# Substitutions in a minibinder against a Cro/C1-type HTH protein

A lone cysteine, set among nonpolar side chains on a helix, marked the modelled binding site on the Cro/C1-type HTH DNA-binding domain-containing protein of Desulfotignum phosphitoxidans DSM 13687.

Target sequence: MKGKNLYQALSEEFENDIEYKIEYKILEITEQICSVMKERQITRAELSRKLGTSKTAVTKMLDGSTNFTLRRLIKIADALEKEFDIHLTRDPGEGLI

Starting binder, with 63 residues and two helices: VSPAEAVRALHFLMMFPLLVALVEMDPPDEDVREAIAYLERRREEAERIVDRYLAERERRRRQ

Modelled complex:
């Protein structure tokens, strides 16, 4: 089974599990951060300097091993010259019927 | 293997090439070598987790 098919199966089976939801969001925003860094050629050294941390801390931050605080996410977005938005969307179960 | 463990491992494996590319954007030095070695250890661990999860899932499907 390819990784994409497994990902879809996990999403369908566990989309209401709170720990799954947490991990999914952490990795979703991490992927966006990494993609922006690559596209704009922003290095770990540059990001670490703007955040006041080490290159090692940036690497561990980006590998999905830590949960972000809202404070940290806003500082990262500012360093990348991006806006950071959060939205609460639909009620649970809306659209299942 | 829990669903959270499986998704963390799977997502790391999908992100691994991007993470390596990001690390290699810095000039090659000891930090870069150490970061790559770290990511490779994480990749190996993630592969073991995914393999275990898939084996467990396949057994459940056969029952």
């Amino acid at each position: 089974m390819k990784g994409k098919n497994l990902y879809q199966a996990l999403s369908e089976e566990f989309e209401n599990d709170i720990e799954y939801k947490i991990e999914y969001k952490i990795l979703e925003i991490t992927e966006q951060i990494c993609s922006v860094m690559k596209e704009r050629q922003i290095t770990r050294a540059e990001l670490s300097r703007k955040l006041g941390t080490s290159k090692t801390a940036v690497t561990k931050m980006l590998d999905g091993s830590t949960n972000f605080t809202l404070r940290r996410l806003i500082k990262i977005a500012d360093a990348l010259e991006k806006e950071f938005d959060i939205h609460l969307t639909r009620d649970p179960g809306e659209g299942l019927i | 293997v829990s669903p959270a463990e499986a998704v963390r491992a799977l997502h790391f494996l999908m992100m691994f090439p991007l993470l390596v590319a990001l690390v290699e954007m810095d000039p090659p030095d000891e930090d870069v070598r150490e970061a790559i070695a770290y990511l490779e250890r994480r990749r190996e661990e993630a592969e073991r987790i995914v393999d275990r999860y898939l084996a467990e899932r396949e057994r459940r499907r056969r029952q």

All structures were predicted, and each binding outcome was computed from them rather than measured. Every mutant was compared with the parent sequence, meaning the best design at that point. Substitutions always refer to the binder and were carried forward only where stated.

## L54E

L54, on the binder's second helix, rested against target L6. Predicted affinity was higher with glutamate, and this mutant became the parent sequence. E54 still touched L6, so the contacts did not explain the gain, although an acid may suit the lysine-bearing N-terminus of the target.

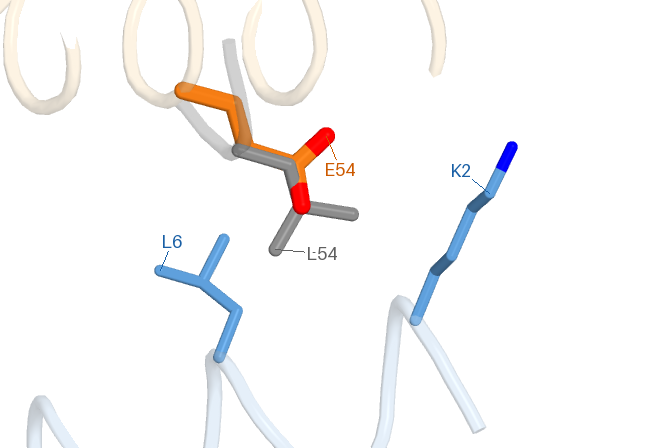
L54E beside target K2 and L6, with the old side chain gray, the new one orange and target residues blue. Here and below, any dashes link polar atoms that lie close in one sampled model; the text counts only contacts that most of the models share.

## Y38F

Y38, on the second helix, lay against target T59, K60 and D63 and hydrogen-bonded to D63. Removing its hydroxyl was predicted to be harmless. F38 lost D63 but retained T59 and K60, suggesting that the hydrogen bond contributed little.

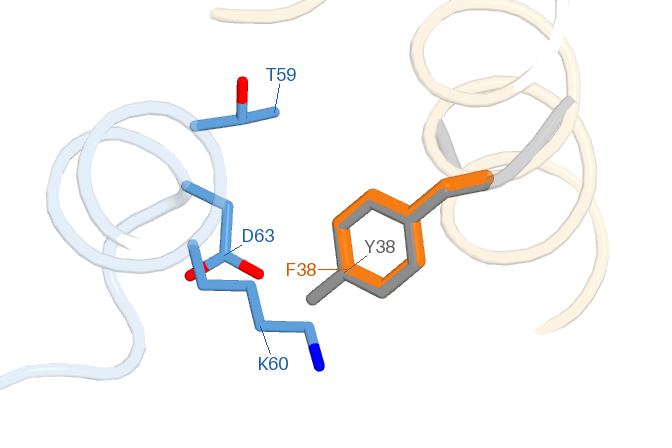
Y38F with target T59, K60 and D63.

## V7I+R57Y

V7, on the first helix, met target L10 and Y20, while R57, on the second, grazed target L6, A9 and E13. Predicted binding was essentially unchanged. I7 kept valine's partners, Y57 made no lasting contact, and binder Y38 stopped packing against target D63. Position 7 apparently had room for a slightly larger branched side chain.

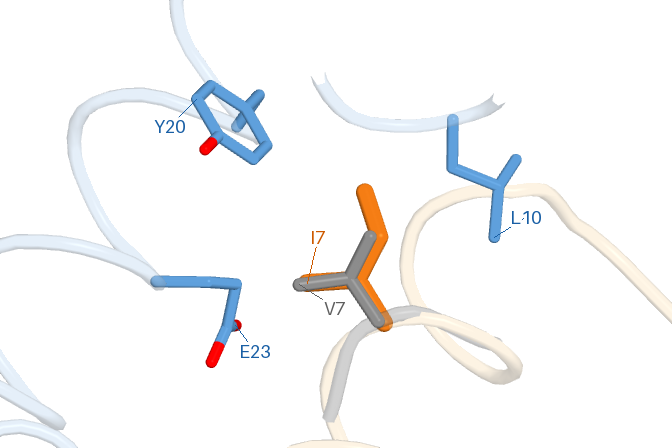
V7I with target L10, Y20 and E23.

## L22G+L39K

L22, late in the first helix, covered target C34, M37 and K38, and L39, on the second, brushed target T59. The predicted effect was strongly negative. G22 had no stable partner, and binder M15 and L19 lost target C34 and L62, respectively. New hydrogen bonds from K39 to the target backbone at T59 and L62 did not compensate. Lost nonpolar packing was a plausible cause, though neither substitution was tested alone.

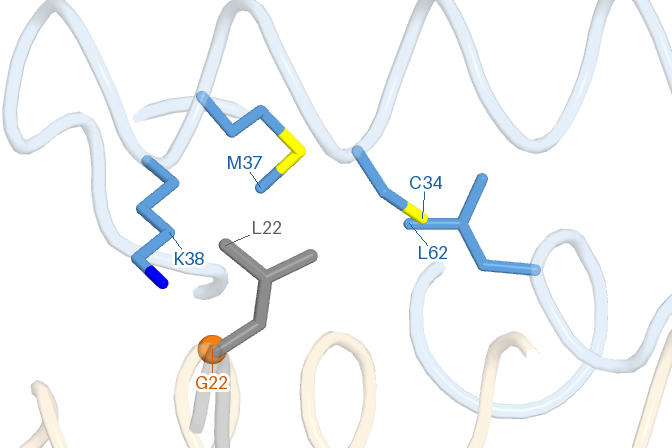
L22G with target C34, M37, K38 and L62.

## V32Y

V32, early in the second helix, made only glancing contact with target R44. Tyrosine left predicted affinity about level. Y32 did not settle against the target, which may explain why its bulk mattered little. Hydrogen bonds gained from binder D26 to the target R44 backbone and from binder D31 to target T56 brought no evident benefit.

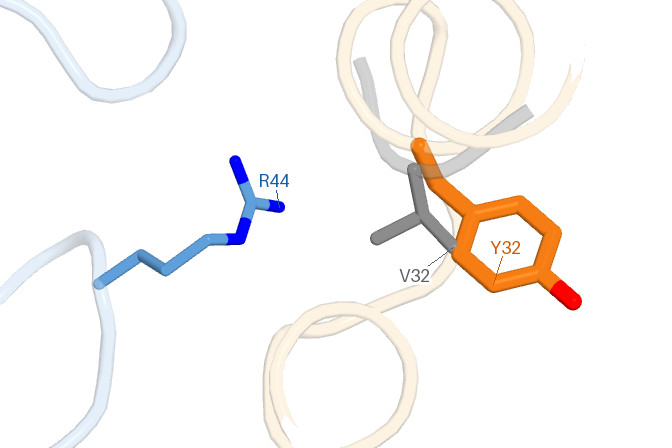
V32Y near target R44.

## D26M+D31W

D26, in the binder's loop, formed a salt bridge with target R44, and D31, on the second helix, paired with both R44 and K55. Predicted binding was far weaker after their replacement. The mutant could not be placed reliably on the target, leaving its contacts unknown. Bulky, uncharged residues probably matched this basic patch poorly, but their separate effects were unresolved.

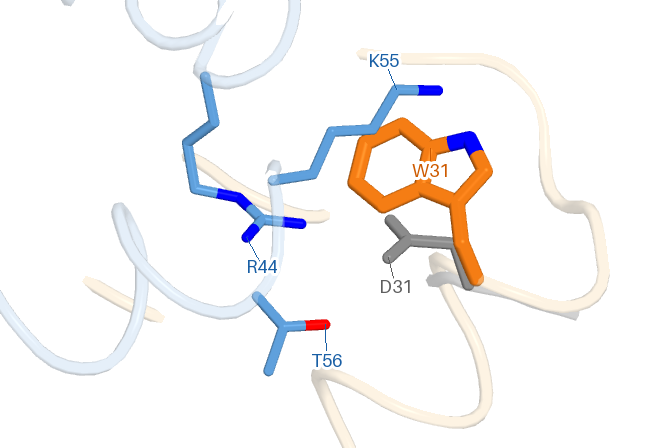
D31W with target R44, K55 and T56.

## R8F

R8, on the first helix, made a salt bridge with target E23. Phenylalanine was expected to hurt binding. The ring touched target E23, G64 and S65 but could not pair charges, and binder H11 lost its hydrogen bond to target Y7 and its packing against Y7 and E23. These losses seemingly outweighed the added surface.

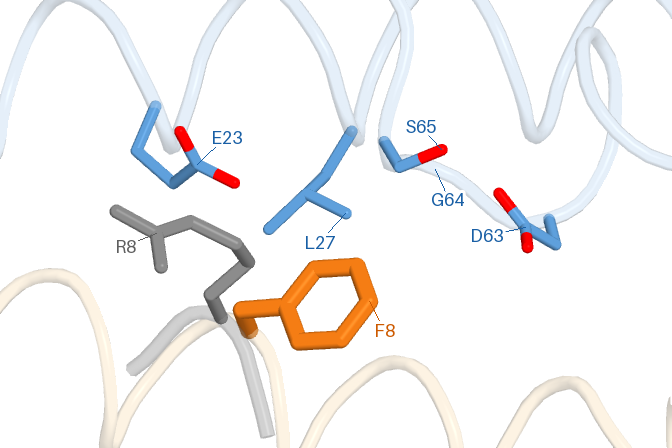
R8F with target E23, L27, D63, G64 and S65.

## L22Q

Glutamine replaced the leucine that lay across target C34, M37 and K38. Predicted affinity was lower. Q22 retained only M37, and neighbouring binder L18 also lost target C34. A polar amide was probably a poor cover for the nonpolar surface around the cysteine, consistent with the earlier mutant lacking this leucine.

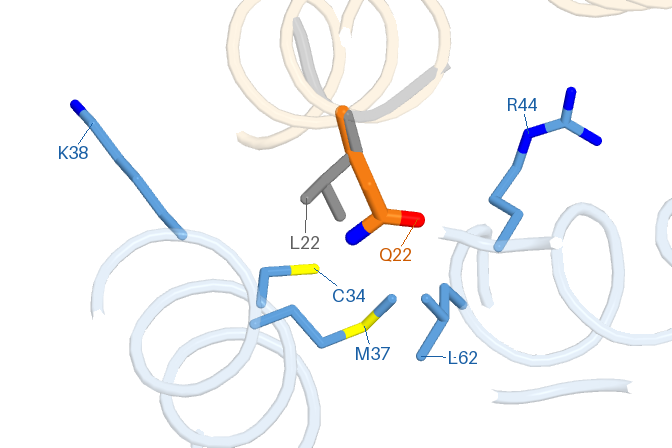
L22Q with target C34, M37, K38, R44 and L62.

## M15T+V23Q

On the first helix, M15 spanned target L27, T30, E31 and C34, and V23 leaned on target R44. This pair was predicted to be very harmful. T15 scarcely reached E31, whereas Q23 kept R44 and hydrogen-bonded to it and to target T59. Binder H11 lost its hydrogen bond to target Y7. Threonine may have been too short to replace methionine, although a cost from Q23 could not be excluded.

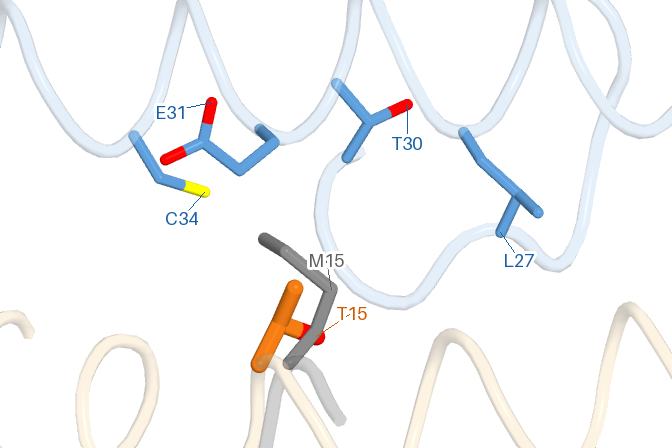
M15T with target L27, T30, E31 and C34.

## V32S+Y53A

V32 sat at the fringe of target R44, while Y53, farther along the second helix, pressed against target L6 and L10. The predicted effect was positive, and both substitutions joined L54E in the parent sequence. S32 and A53 only skimmed R44 and L6, respectively. However, binder E47 and V50 gained target K2, and binder D26 hydrogen-bonded to the target R44 backbone, while binder Y38 lost some packing. Removing the bulky ring may have let the helix settle nearer the target's N-terminus, but neither substitution could be credited alone.

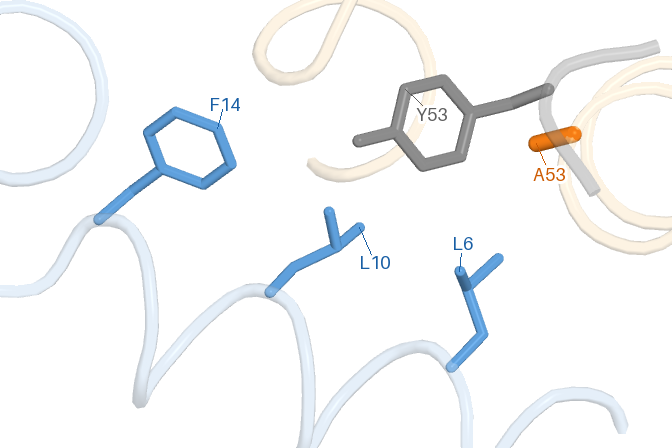
Y53A with target L6, L10 and F14.

## V7G+R42Q

V7 nestled against target L10 and Y20, and R42, on the second helix, formed a salt bridge with target D63. The mutant had weaker predicted binding. G7 made only faint contacts, Q42 lost the charge pair, and binder L10 left target G3 and L6. Either substitution could have been responsible.

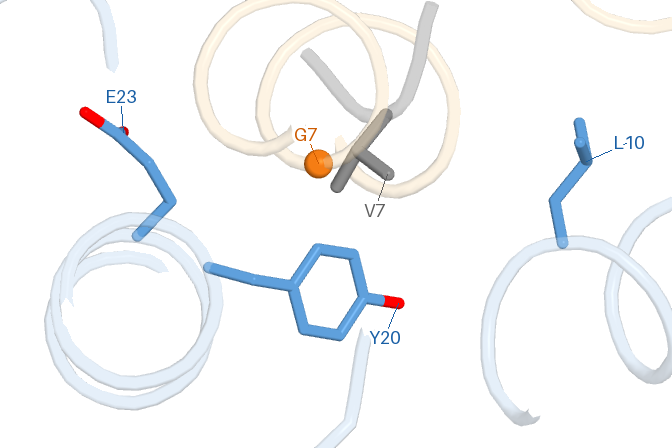
V7G, from V7G+R42Q, with target L10, Y20 and E23.

## V7G

Here the only change was removal of the valine side chain facing target L10 and Y20. Predicted affinity was much lower. G7 merely grazed target Y20 and E23, binder L10 lost target L6, and binder H11 lost target Y7. Glycine offers little packing and favors helices poorly, so it may have loosened this stretch. The contacts did not clearly explain the milder loss alongside R42Q.

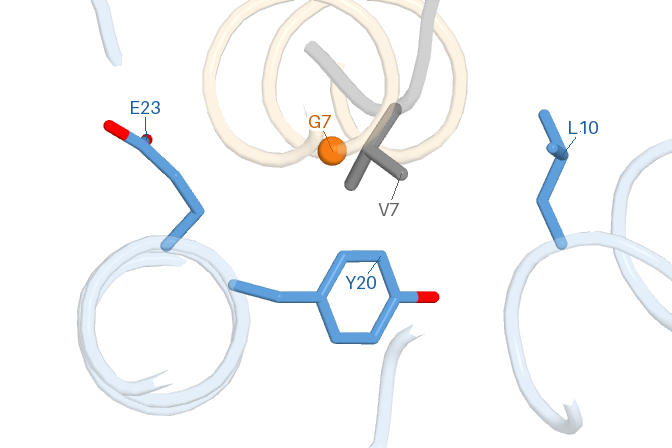
V7G with target L10, Y20 and E23.

## V7G+R60A

The same valine, which touched target L10 and Y20, was replaced along with R60, a residue near the binder's C-terminus with no consistent partner. The combination was predicted to be harmless. G7 stayed loosely near L10 and Y20, binder A4 gained target E19, and binder H11 gained target Y24 without losing Y7. The cost of glycine thus seemed to depend on how its neighbours settled, though why a distant substitution should alter that was unclear.

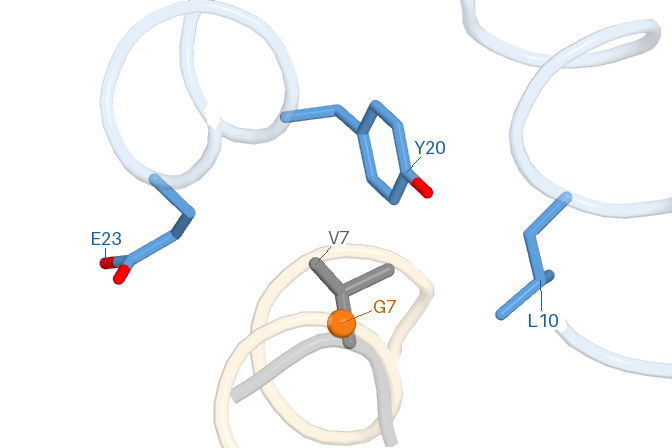
V7G, from V7G+R60A, with target L10, Y20 and E23.

## R60A

R60, which did not engage the target, was next changed by itself. The predicted effect was neutral. A60 likewise stayed clear of the target, giving no sign of an independent gain that could have offset V7G.

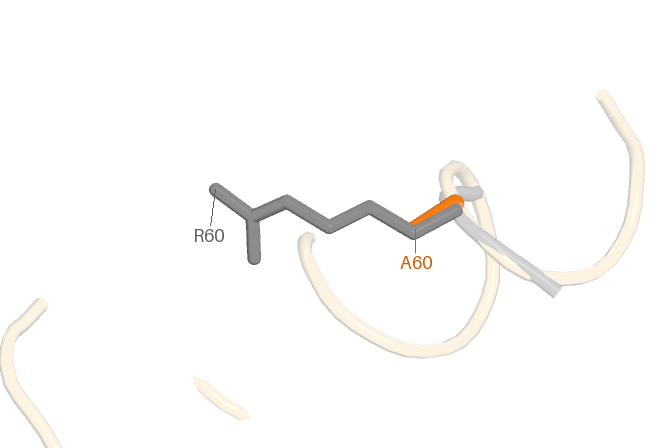
R60A, with no target residue near enough to draw.

## V7G+I49V

V7 contacted target L10 and Y20, whereas I49, on the second helix, lay outside the interface. Together these substitutions were expected to hurt binding. V49 remained unengaged and G7 only brushed target Y20 and E23. Binder L10 lost target G3 and L6, and binder H11 lost its hydrogen bond to target Y7, again suggesting a disturbed first helix.

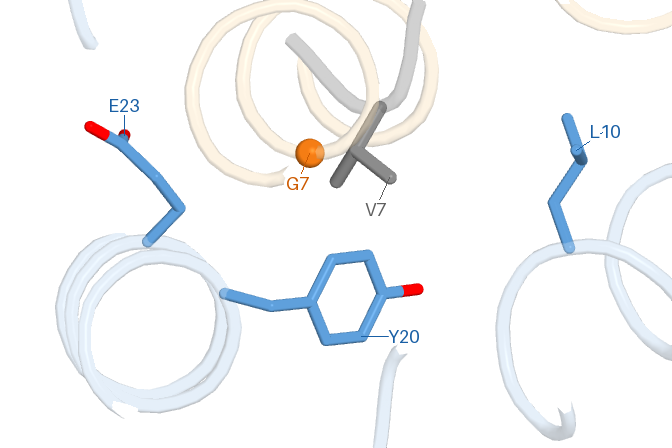
V7G, from V7G+I49V, with target L10, Y20 and E23.

## L10A+I49V

Binder L10, on the first helix, fitted against target G3, L6 and Y7, while I49 had no regular partner. Predicted binding weakened. A10 kept G3 and Y7 but no longer reached L6, and the hydrogen bond from binder H11 to target Y7 disappeared. Binder V50 shifted from target K2 to G3 and L6. Because V49 made no lasting contact, the shortened leucine seemed the likelier cause.

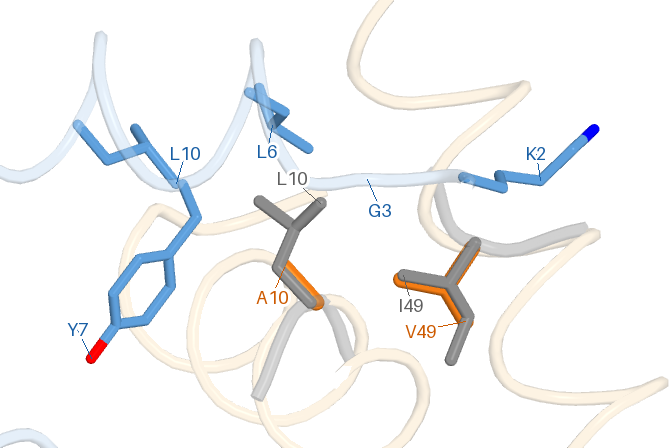
L10A+I49V with target K2, G3, L6, Y7 and L10.

## I49V

Alone, this substitution trimmed a side chain that made no persistent contact with the target. Predicted affinity hardly moved. V49 also stayed out of the interface, pointing to V7G and L10A as the main sources of the losses in the preceding pairs.

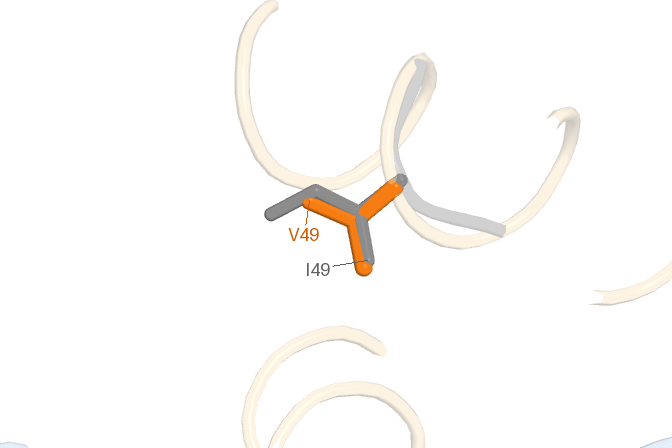
I49V, with no target residue near enough to draw.

## L13D+M15R

On the first helix, L13 lightly touched target K2, and M15 stretched over target L27, T30, E31 and C34. Introducing the charges was predicted to be harmful. D13 found no stable partner, and R15 retained only E31. As with threonine, the nonpolar patch lost its contact with position 15, a likely cost, although aspartate may also have destabilized the helix.

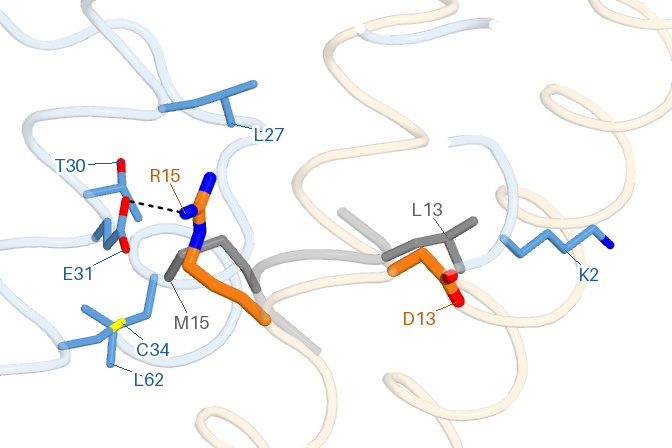
L13D+M15R with target K2, L27, T30, E31, C34 and L62.

## V32S+Y53A+L54E

The best design overall carried V32S+Y53A+L54E. Its predicted binding was far stronger than that of the starting binder, and its interface was modelled with confidence.

Final sequence: VSPAEAVRALHFLMMFPLLVALVEMDPPDEDSREAIAYLERRREEAERIVDRAEAERERRRRQ

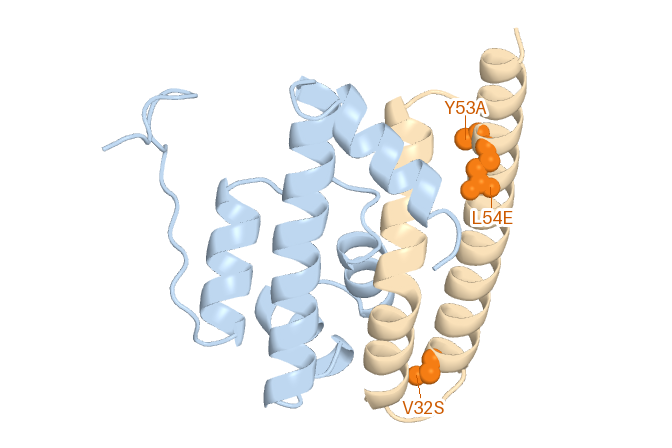
The final complex, with the target pale blue, the binder pale orange and the side chains of V32S+Y53A+L54E as orange spheres.

The predictions favored a nonpolar face along the binder's first helix. This comprised valine or isoleucine at position 7 against target L10 and Y20, leucine at 10 against target L6 and Y7, and long hydrophobic side chains at 15 and 22 around target C34. Complementary charges bordered that face, with binder R8 opposite target E23 and binder D26 and D31 at the basic patch of target R44 and K55. Evidence for positions 15, 26 and 31 came only from paired substitutions.

On the second helix, the predictions favored glutamate at 54 and the small residues S32 and A53 taken together, while the Y38 hydroxyl and the changes tried at 49 and 60 mattered little alone. They argued against shortening the nonpolar anchors or making them polar, against glycine at 7 in most backgrounds, and against trading the salt bridges to target E23, R44 and K55 for hydrophobic bulk.